Editing a nanobody against the ribonuclease P protein component

The binder covers a patch of the target made up of a loop and short helix near the N-terminus, a neighbouring strand with the loop that follows it, and part of a helix rich in basic residues. The target is the protein component of ribonuclease P from an Actinomycetes bacterium, and the binder is a 125-residue nanobody. None of these designs has been made or assayed, so all structures and binding effects are predictions.

Target: MLPRNARLTSPEEFARTTKSGFRQSSTSLVAYLYLTEKTEPARCGLIVSKNVGGSVVRHRIARQLRHGLLEHITQLPTGALIVIRALPTATAKEVRQELDLALPKLITKSLAKK

Starting nanobody: DVQLVESGGGLVNPGGSLRLSCAASGRTSGIYAMGWFRQAPGKEREFVVAIAIRPNTNDAVSLEGRFTISRDNAKNTVYLQINSLRPEDTAVYYCASQTRRSGPGLDPEGYFDYWGQGTLVTVSS

Here is the predicted structure of the unmutated complex.
Amino acid sequence: MLPRNARLTSPEEFARTTKSGFRQSSTSLVAYLYLTEKTEPARCGLIVSKNVGGSVVRHRIARQLRHGLLEHITQLPTGALIVIRALPTATAKEVRQELDLALPKLITKSLAKK
Amino acid sequence: DVQLVESGGGLVNPGGSLRLSCAASGRTSGIYAMGWFRQAPGKEREFVVAIAIRPNTNDAVSLEGRFTISRDNAKNTVYLQINSLRPEDTAVYYCASQTRRSGPGLDPEGYFDYWGQGTLVTVSS
């Protein structure tokens, strides 16, 4: 999964990222990116709430999203906080493809507006 | 053991503002963060905002311009200022505190281990 140093460490980081970050929506997820002033590697978190499905479904979706984030991790801006929210329409079969499309757009948006 | 008491809910008109309070008591020195959740009728409870609890600081965090969470360190109280209220903001608002460093699991709700009983905010339509 994601290594410990690539995970969000507090609920404050989730709130800051989802409320003040850049966002990119798709059919089954919303991606958020907040740029900090820090020079450390980007860190990521997930929101896969009960409205997405039962425990088995939610864990499958989370696994797909973590694998996708790990494959993008070196392309994320330094100091970024990333949150991926799964929407009720999310499925384990398709959520990874949507992440792969959304994340580059989100990164481009964040770097263009600095 | 931490006890959390919310207050400040009520009926408001669209476009209005409201400030919710959450007073913490008990073993408050072990609190790492406090936050707000809300649950609208027929919906799952959702995370609204959180603030880190640091010694000797009265911090405030403004999110999207409508929500500001702030802290009064001397009173062990956090506030949620909600501006430009809309009917979709109608919900029971819960205060929560984090006293363990364990990670969140599948969503940020997993950080929080103590909860208030909630305060109702109704925005007339």

Numbering runs sequentially along each chain, with no antibody scheme. Every edit is in the nanobody, and each round is built on and compared with the best design so far.

Round 1 is A33V+D107Y. A33 in CDR1 rests against the target's P11, on the short helix, and D107 in CDR3 lies against the target's strand residue I47. The variant ranks far worse, with no reliable placement on the target. Both side chains grow, so crowding is plausible at either site.

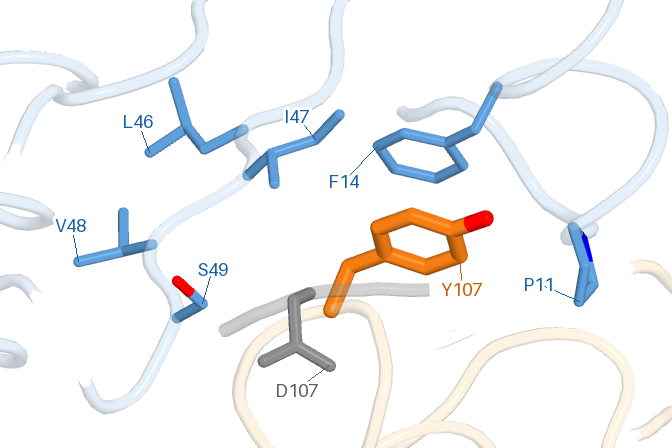
D107Y near target L46, I47 and V48, with the old side chain in gray, the new one in orange and target residues in blue. In every panel, a dashed line is a polar contact in that particular model; the text follows the consensus of the predictions, so the two can differ.

Round 2 tries A50M+F112W, changing a CDR2 residue and a CDR3 residue that both touch target P11. Predicted affinity is much lower, and the binding mode is uncertain. The space around that proline may be too snug for a long methionine or an indole ring.

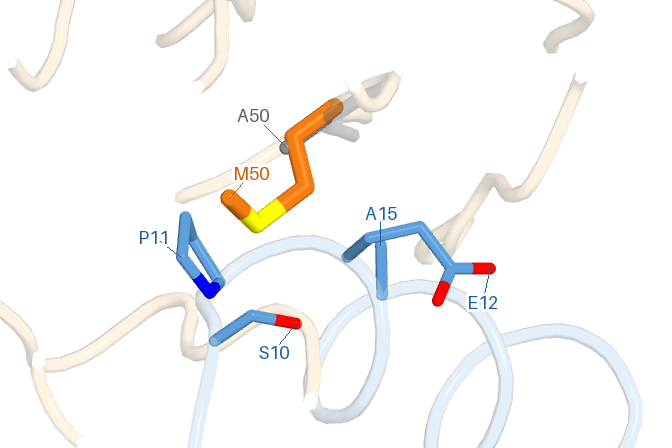
A50M overlaid on the earlier pose, beside target P11, E12 and A15.

Round 3 is P108L+Y111N, both in CDR3. P108 sits against target F14 and I47, while Y111 hydrogen bonds to the backbone of target L8 and S10 and lies along T9, S10, P11 and F14. The modelled interaction gets much weaker, leaving no dependable pose. Asparagine cannot match tyrosine's reach or flat surface, and losing proline may loosen the loop.

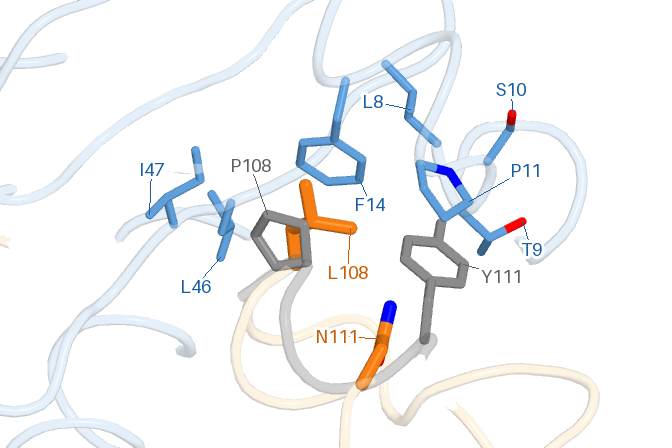
P108L+Y111N among target L8, P11, F14 and I47.

In round 4, A52S+Y111H alters a CDR2 alanine that grazes target E12 and the tyrosine bonded to the target's N-terminal loop. This ranks far worse, and the complex is poorly defined. Histidine keeps a ring but may be too short to make the hydroxyl's hydrogen bonds, though serine could also contribute.

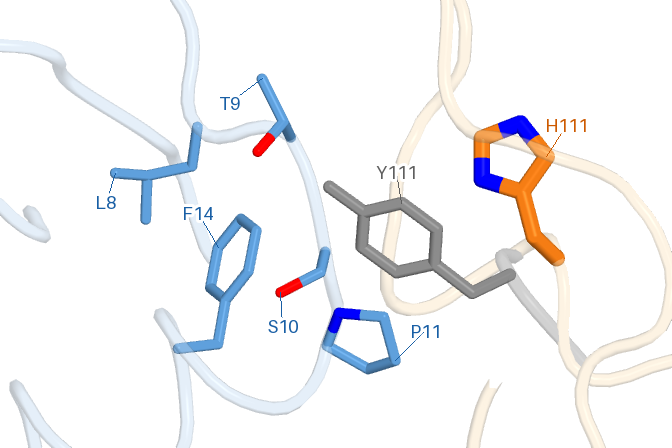
Y111H overlaid on the earlier pose, beside target L8 to P11 and F14.

Round 5, D107E+Y111I, lengthens the acid next to target I47 and replaces the tyrosine lying across P11 and F14. The predicted effect is strongly negative, with no trustworthy contacts to inspect. Isoleucine is hydrophobic, but its side chain cannot hydrogen bond, which may be part of the cost.

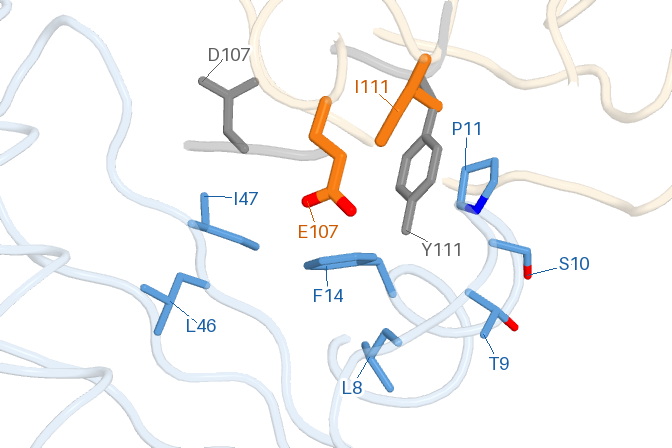
D107E+Y111I overlaid on the earlier pose, near target P11, F14 and I47.

Round 6 makes G105D+L106W in CDR3. G105 only brushes target R66, while L106 pairs its backbone with target V48 and leans on R58 and H59. Predicted affinity falls sharply and the pose is unresolved. An acid looks suited to these basic surroundings, but the loop may need glycine's flexibility, or tryptophan may fit poorly.

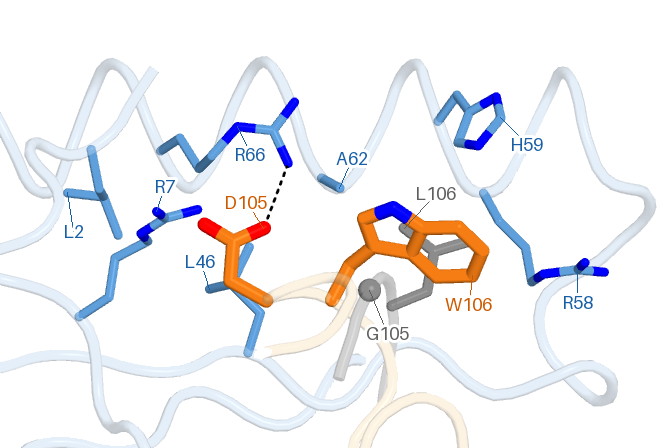
G105D+L106W near target R58, H59, A62 and R66.

Round 7 is L106E+P108A, replacing the leucine against target R58 and H59 and the proline against F14 and I47. It ranks far worse, without a settled position on the target. Any attraction between glutamate and arginine apparently fails to make up for lost nonpolar contact or loop rigidity.

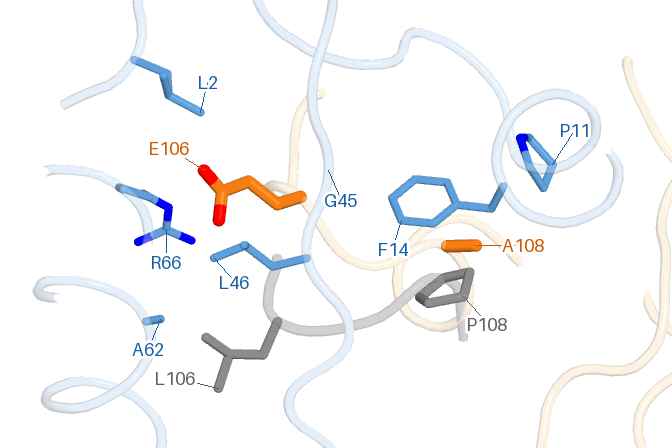
L106E+P108A overlaid on the earlier pose, near target F14, L46, A62 and R66.

Round 8 combines L106W+Y111G, at the leucine bonded to target V48 and the tyrosine bonded to L8 and S10. The modelled interaction is far weaker, and no clear pose emerges. Deleting the whole tyrosine side chain could explain this, so the round says little about tryptophan.

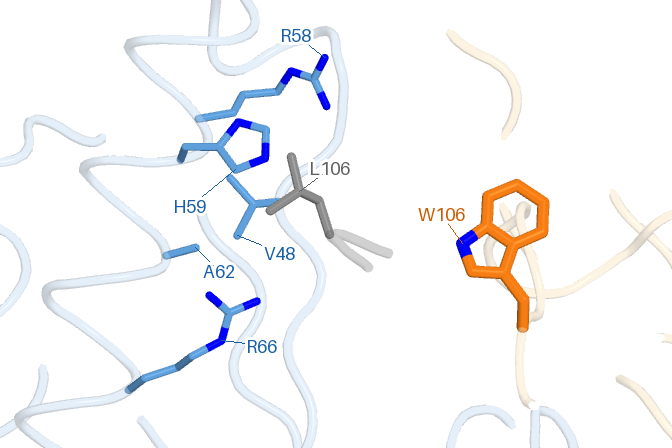
L106W overlaid on the earlier pose, beside target V48, R58 and H59.

Round 9, P108W+Y111H, changes two residues that share target F14 as a contact. The predicted effect is heavily negative, and the placement is unreliable. Tryptophan may overfill the space beside F14, while histidine shortens the reach toward the target's backbone.

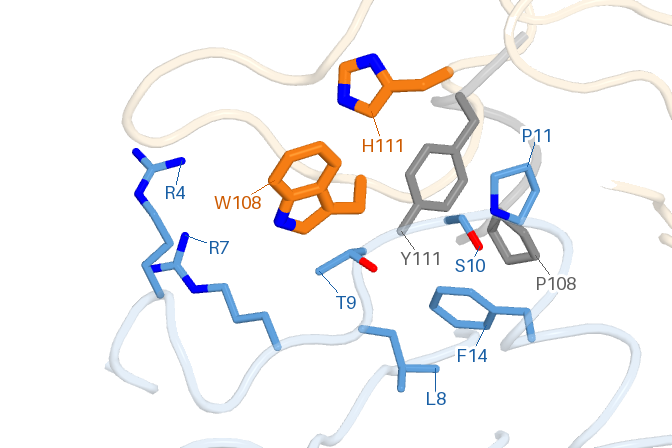
P108W+Y111H overlaid on the earlier pose, near target R7, L8, P11 and F14.

Round 10 tries A50K+Q98E. A50 touches target P11, and Q98 in CDR3 just reaches the same proline. The design ranks far worse and has no convincing pose. Lysine might seem a partner for the target's nearby E12, but it may lack room, and both edits put charges near a nonpolar ring.

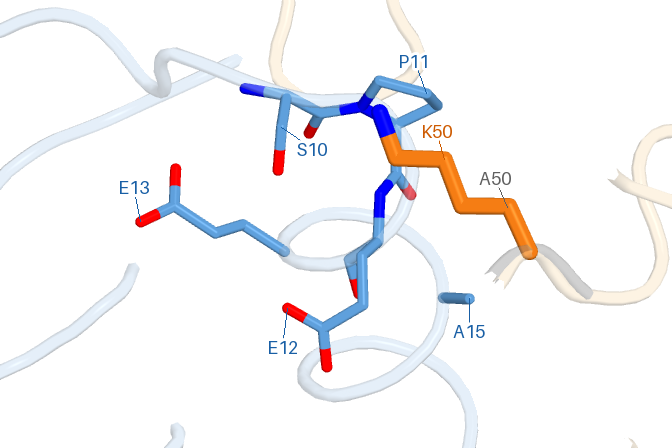
A50K overlaid on the earlier pose, beside target P11, E12 and E13.

Round 11 is A50L+P104A, at the alanine against target P11 and a CDR3 proline against F14. Predicted affinity drops steeply, with the binding mode left in doubt. Methionine, lysine and leucine at binder position 50 have now all accompanied large losses, which suggests a size limit, although each came with another edit.

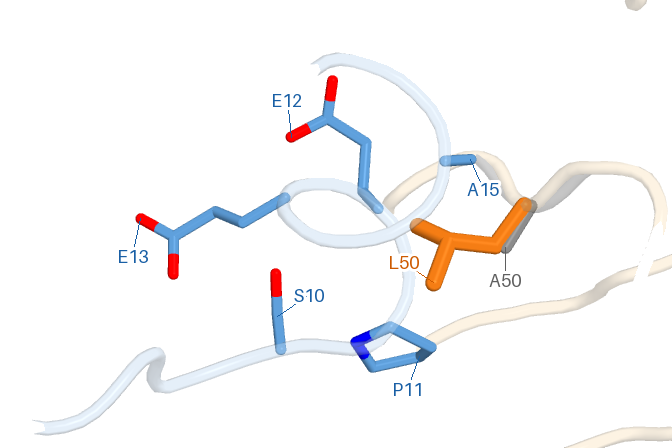
A50L overlaid on the earlier pose, beside target P11, E12 and A15.

In round 12, P104I+G105Y replaces the proline on target F14 and the glycine at the edge of R66. The modelled interaction weakens greatly, and its geometry cannot be trusted. Proline followed by glycine often makes a turn, which bulky replacements may distort.

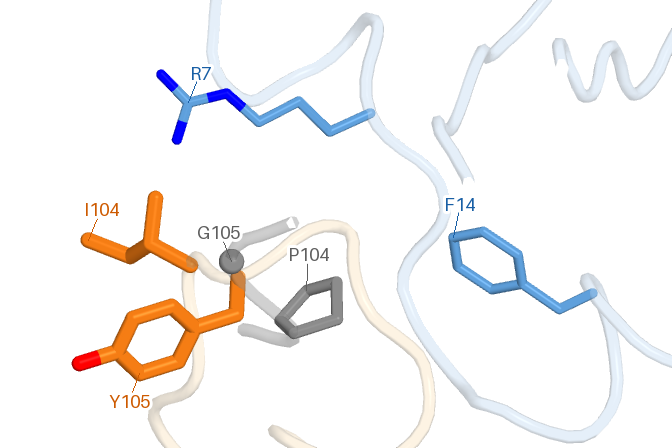
P104I+G105Y overlaid on the earlier pose, near target R7 and F14.

Round 13 is L106Y+D107N. L106 contacts target R58 and H59 and bonds to the V48 backbone, and D107 rests on I47. This ranks far better and becomes the best design so far.

The pose shifts. Y106 now lies against target L46, V48 and A62, while N107 pairs its backbone with L46 and also hydrogen bonds to the backbone of V48. Elsewhere, binder A50 and A52 gain contact with target E12, and Q98 bonds to the T9 backbone. Binder F47 and P104 lose contact with target F14, and P108 leaves I47. Tyrosine probably suits the nonpolar patch between strand and helix, and asparagine, unlike a charged aspartate, can donate a side-chain hydrogen bond. Neither edit is tried alone, so the credit belongs to the pair.

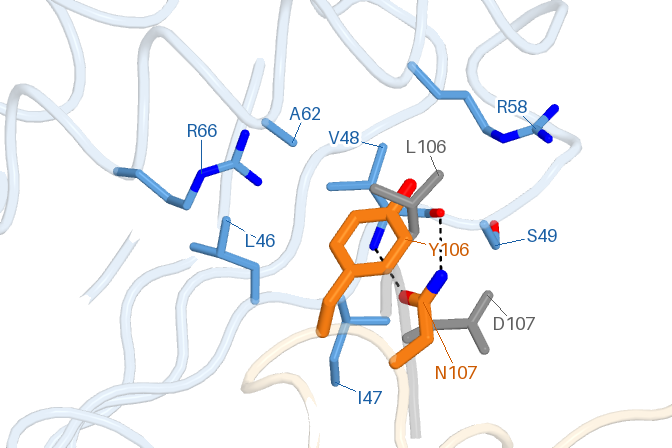
L106Y+D107N beside target L46, I47, V48 and A62.

Round 14 adds P104D+P108S. In the shifted pose, P104 only skims target R7, while P108 still sits on F14. The predicted effect is strongly negative, with no well-defined complex. Removing both prolines may leave CDR3 too flexible, and serine offers F14 little nonpolar surface.

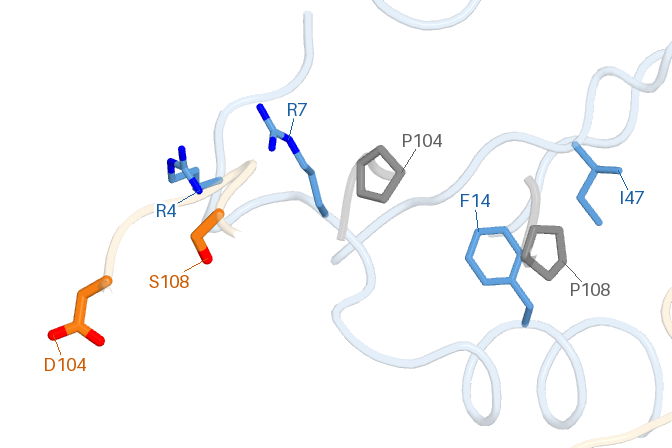
P104D+P108S overlaid on the earlier pose, near target R4, R7 and F14.

Round 15 makes R101K+F112M in CDR3, where R101 lightly contacts target T9 and F112 rests on P11. Predicted affinity is higher, and both edits are carried forward. K101 remains marginal at T9, and M112 keeps the P11 contact. Binder Q98 gains a hydrogen bond and close contact with target S10, and framework F47 meets P11 as A33 loses it. Flexible methionine may let the neighbours settle around the proline, but the contacts do not show which edit is responsible.

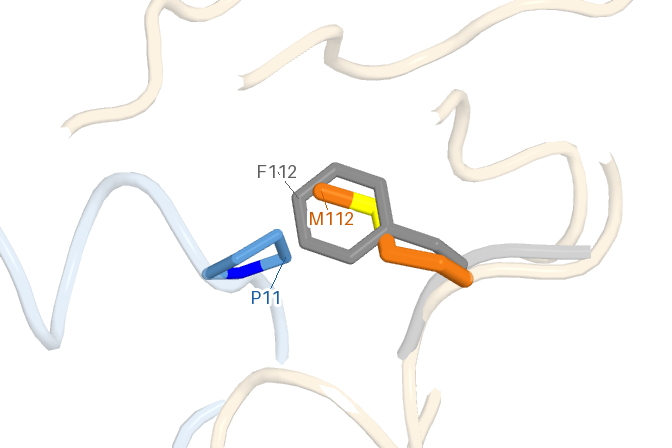
F112M beside target P11.

Round 16 is P104L+Y111Q. P104 is at the fringe of target M1 and R7, while Y111 bonds to the L8 backbone and covers L8 through P11 and F14. The variant ranks far worse and cannot be placed reliably. Glutamine can hydrogen bond but lacks tyrosine's broad ring, and the lost proline may add to the damage.

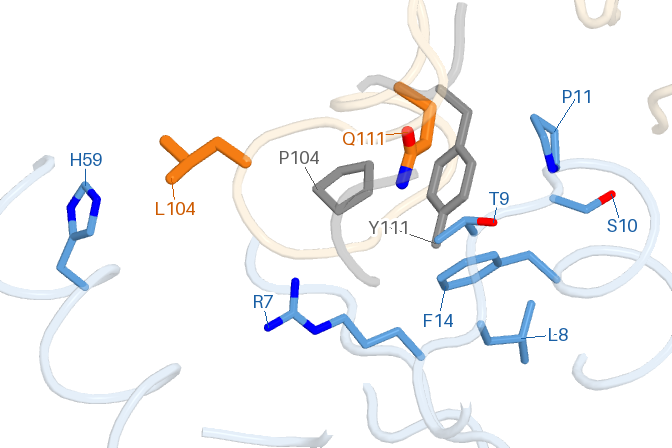
P104L+Y111Q near target R7, L8, P11 and F14.

Round 17 tries G105M+M112W. G105 now makes a backbone hydrogen bond with the target's L46 backbone, and M112 touches P11. The modelled interaction gets much weaker, with no credible pose. A side chain at 105 may obstruct the approach to the strand, and tryptophan at 112, as in round 2, may crowd the proline.

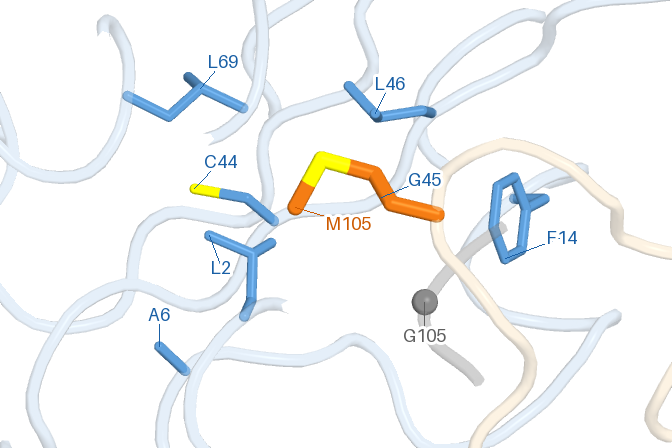
G105M overlaid on the earlier pose, beside target C44, G45 and L46.

The best design overall comes from round 15 and carries R101K+L106Y+D107N+F112M. It ranks far better than the start, and its interface is predicted with confidence.

Final nanobody: DVQLVESGGGLVNPGGSLRLSCAASGRTSGIYAMGWFRQAPGKEREFVVAIAIRPNTNDAVSLEGRFTISRDNAKNTVYLQINSLRPEDTAVYYCASQTRKSGPGYNPEGYMDYWGQGTLVTVSS

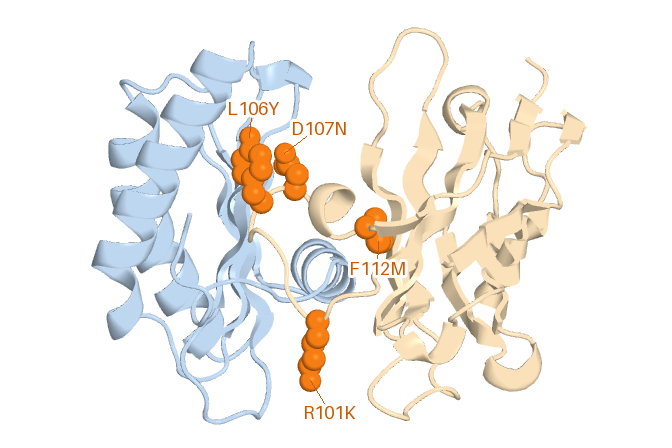
The final complex, with the target in pale blue, the binder in pale orange and side chains that differ from the start as orange spheres.

On this target, the predictions favor a CDR3 that runs close along the strand at L46. That means glycine at binder position 105 and asparagine at 107 for the hydrogen bonds, with tyrosine at 106 covering target L46, V48 and A62. They also favor tyrosine at 111, whose ring and hydroxyl engage the target from L8 to F14. Around target P11 and E12, the preferred arrangement is small alanines at binder 50 and 52, methionine at 112 and glutamine at 98 bonding to T9 and S10, with proline at 108 against target F14. The framework completes the modelled interface, with F47 on target P11 and A15, E44 on K50 and E64 in a salt bridge with K19.

The predictions argue against replacing binder Y111, P104, G105 or P108, enlarging A50, putting tryptophan at 106 or 112, or adding acids to CDR3 simply because the target is basic. Since every edit is scored as half of a pair, these are patterns rather than isolated effects, and they are best supported at Y111, where every replacement accompanies a large predicted loss.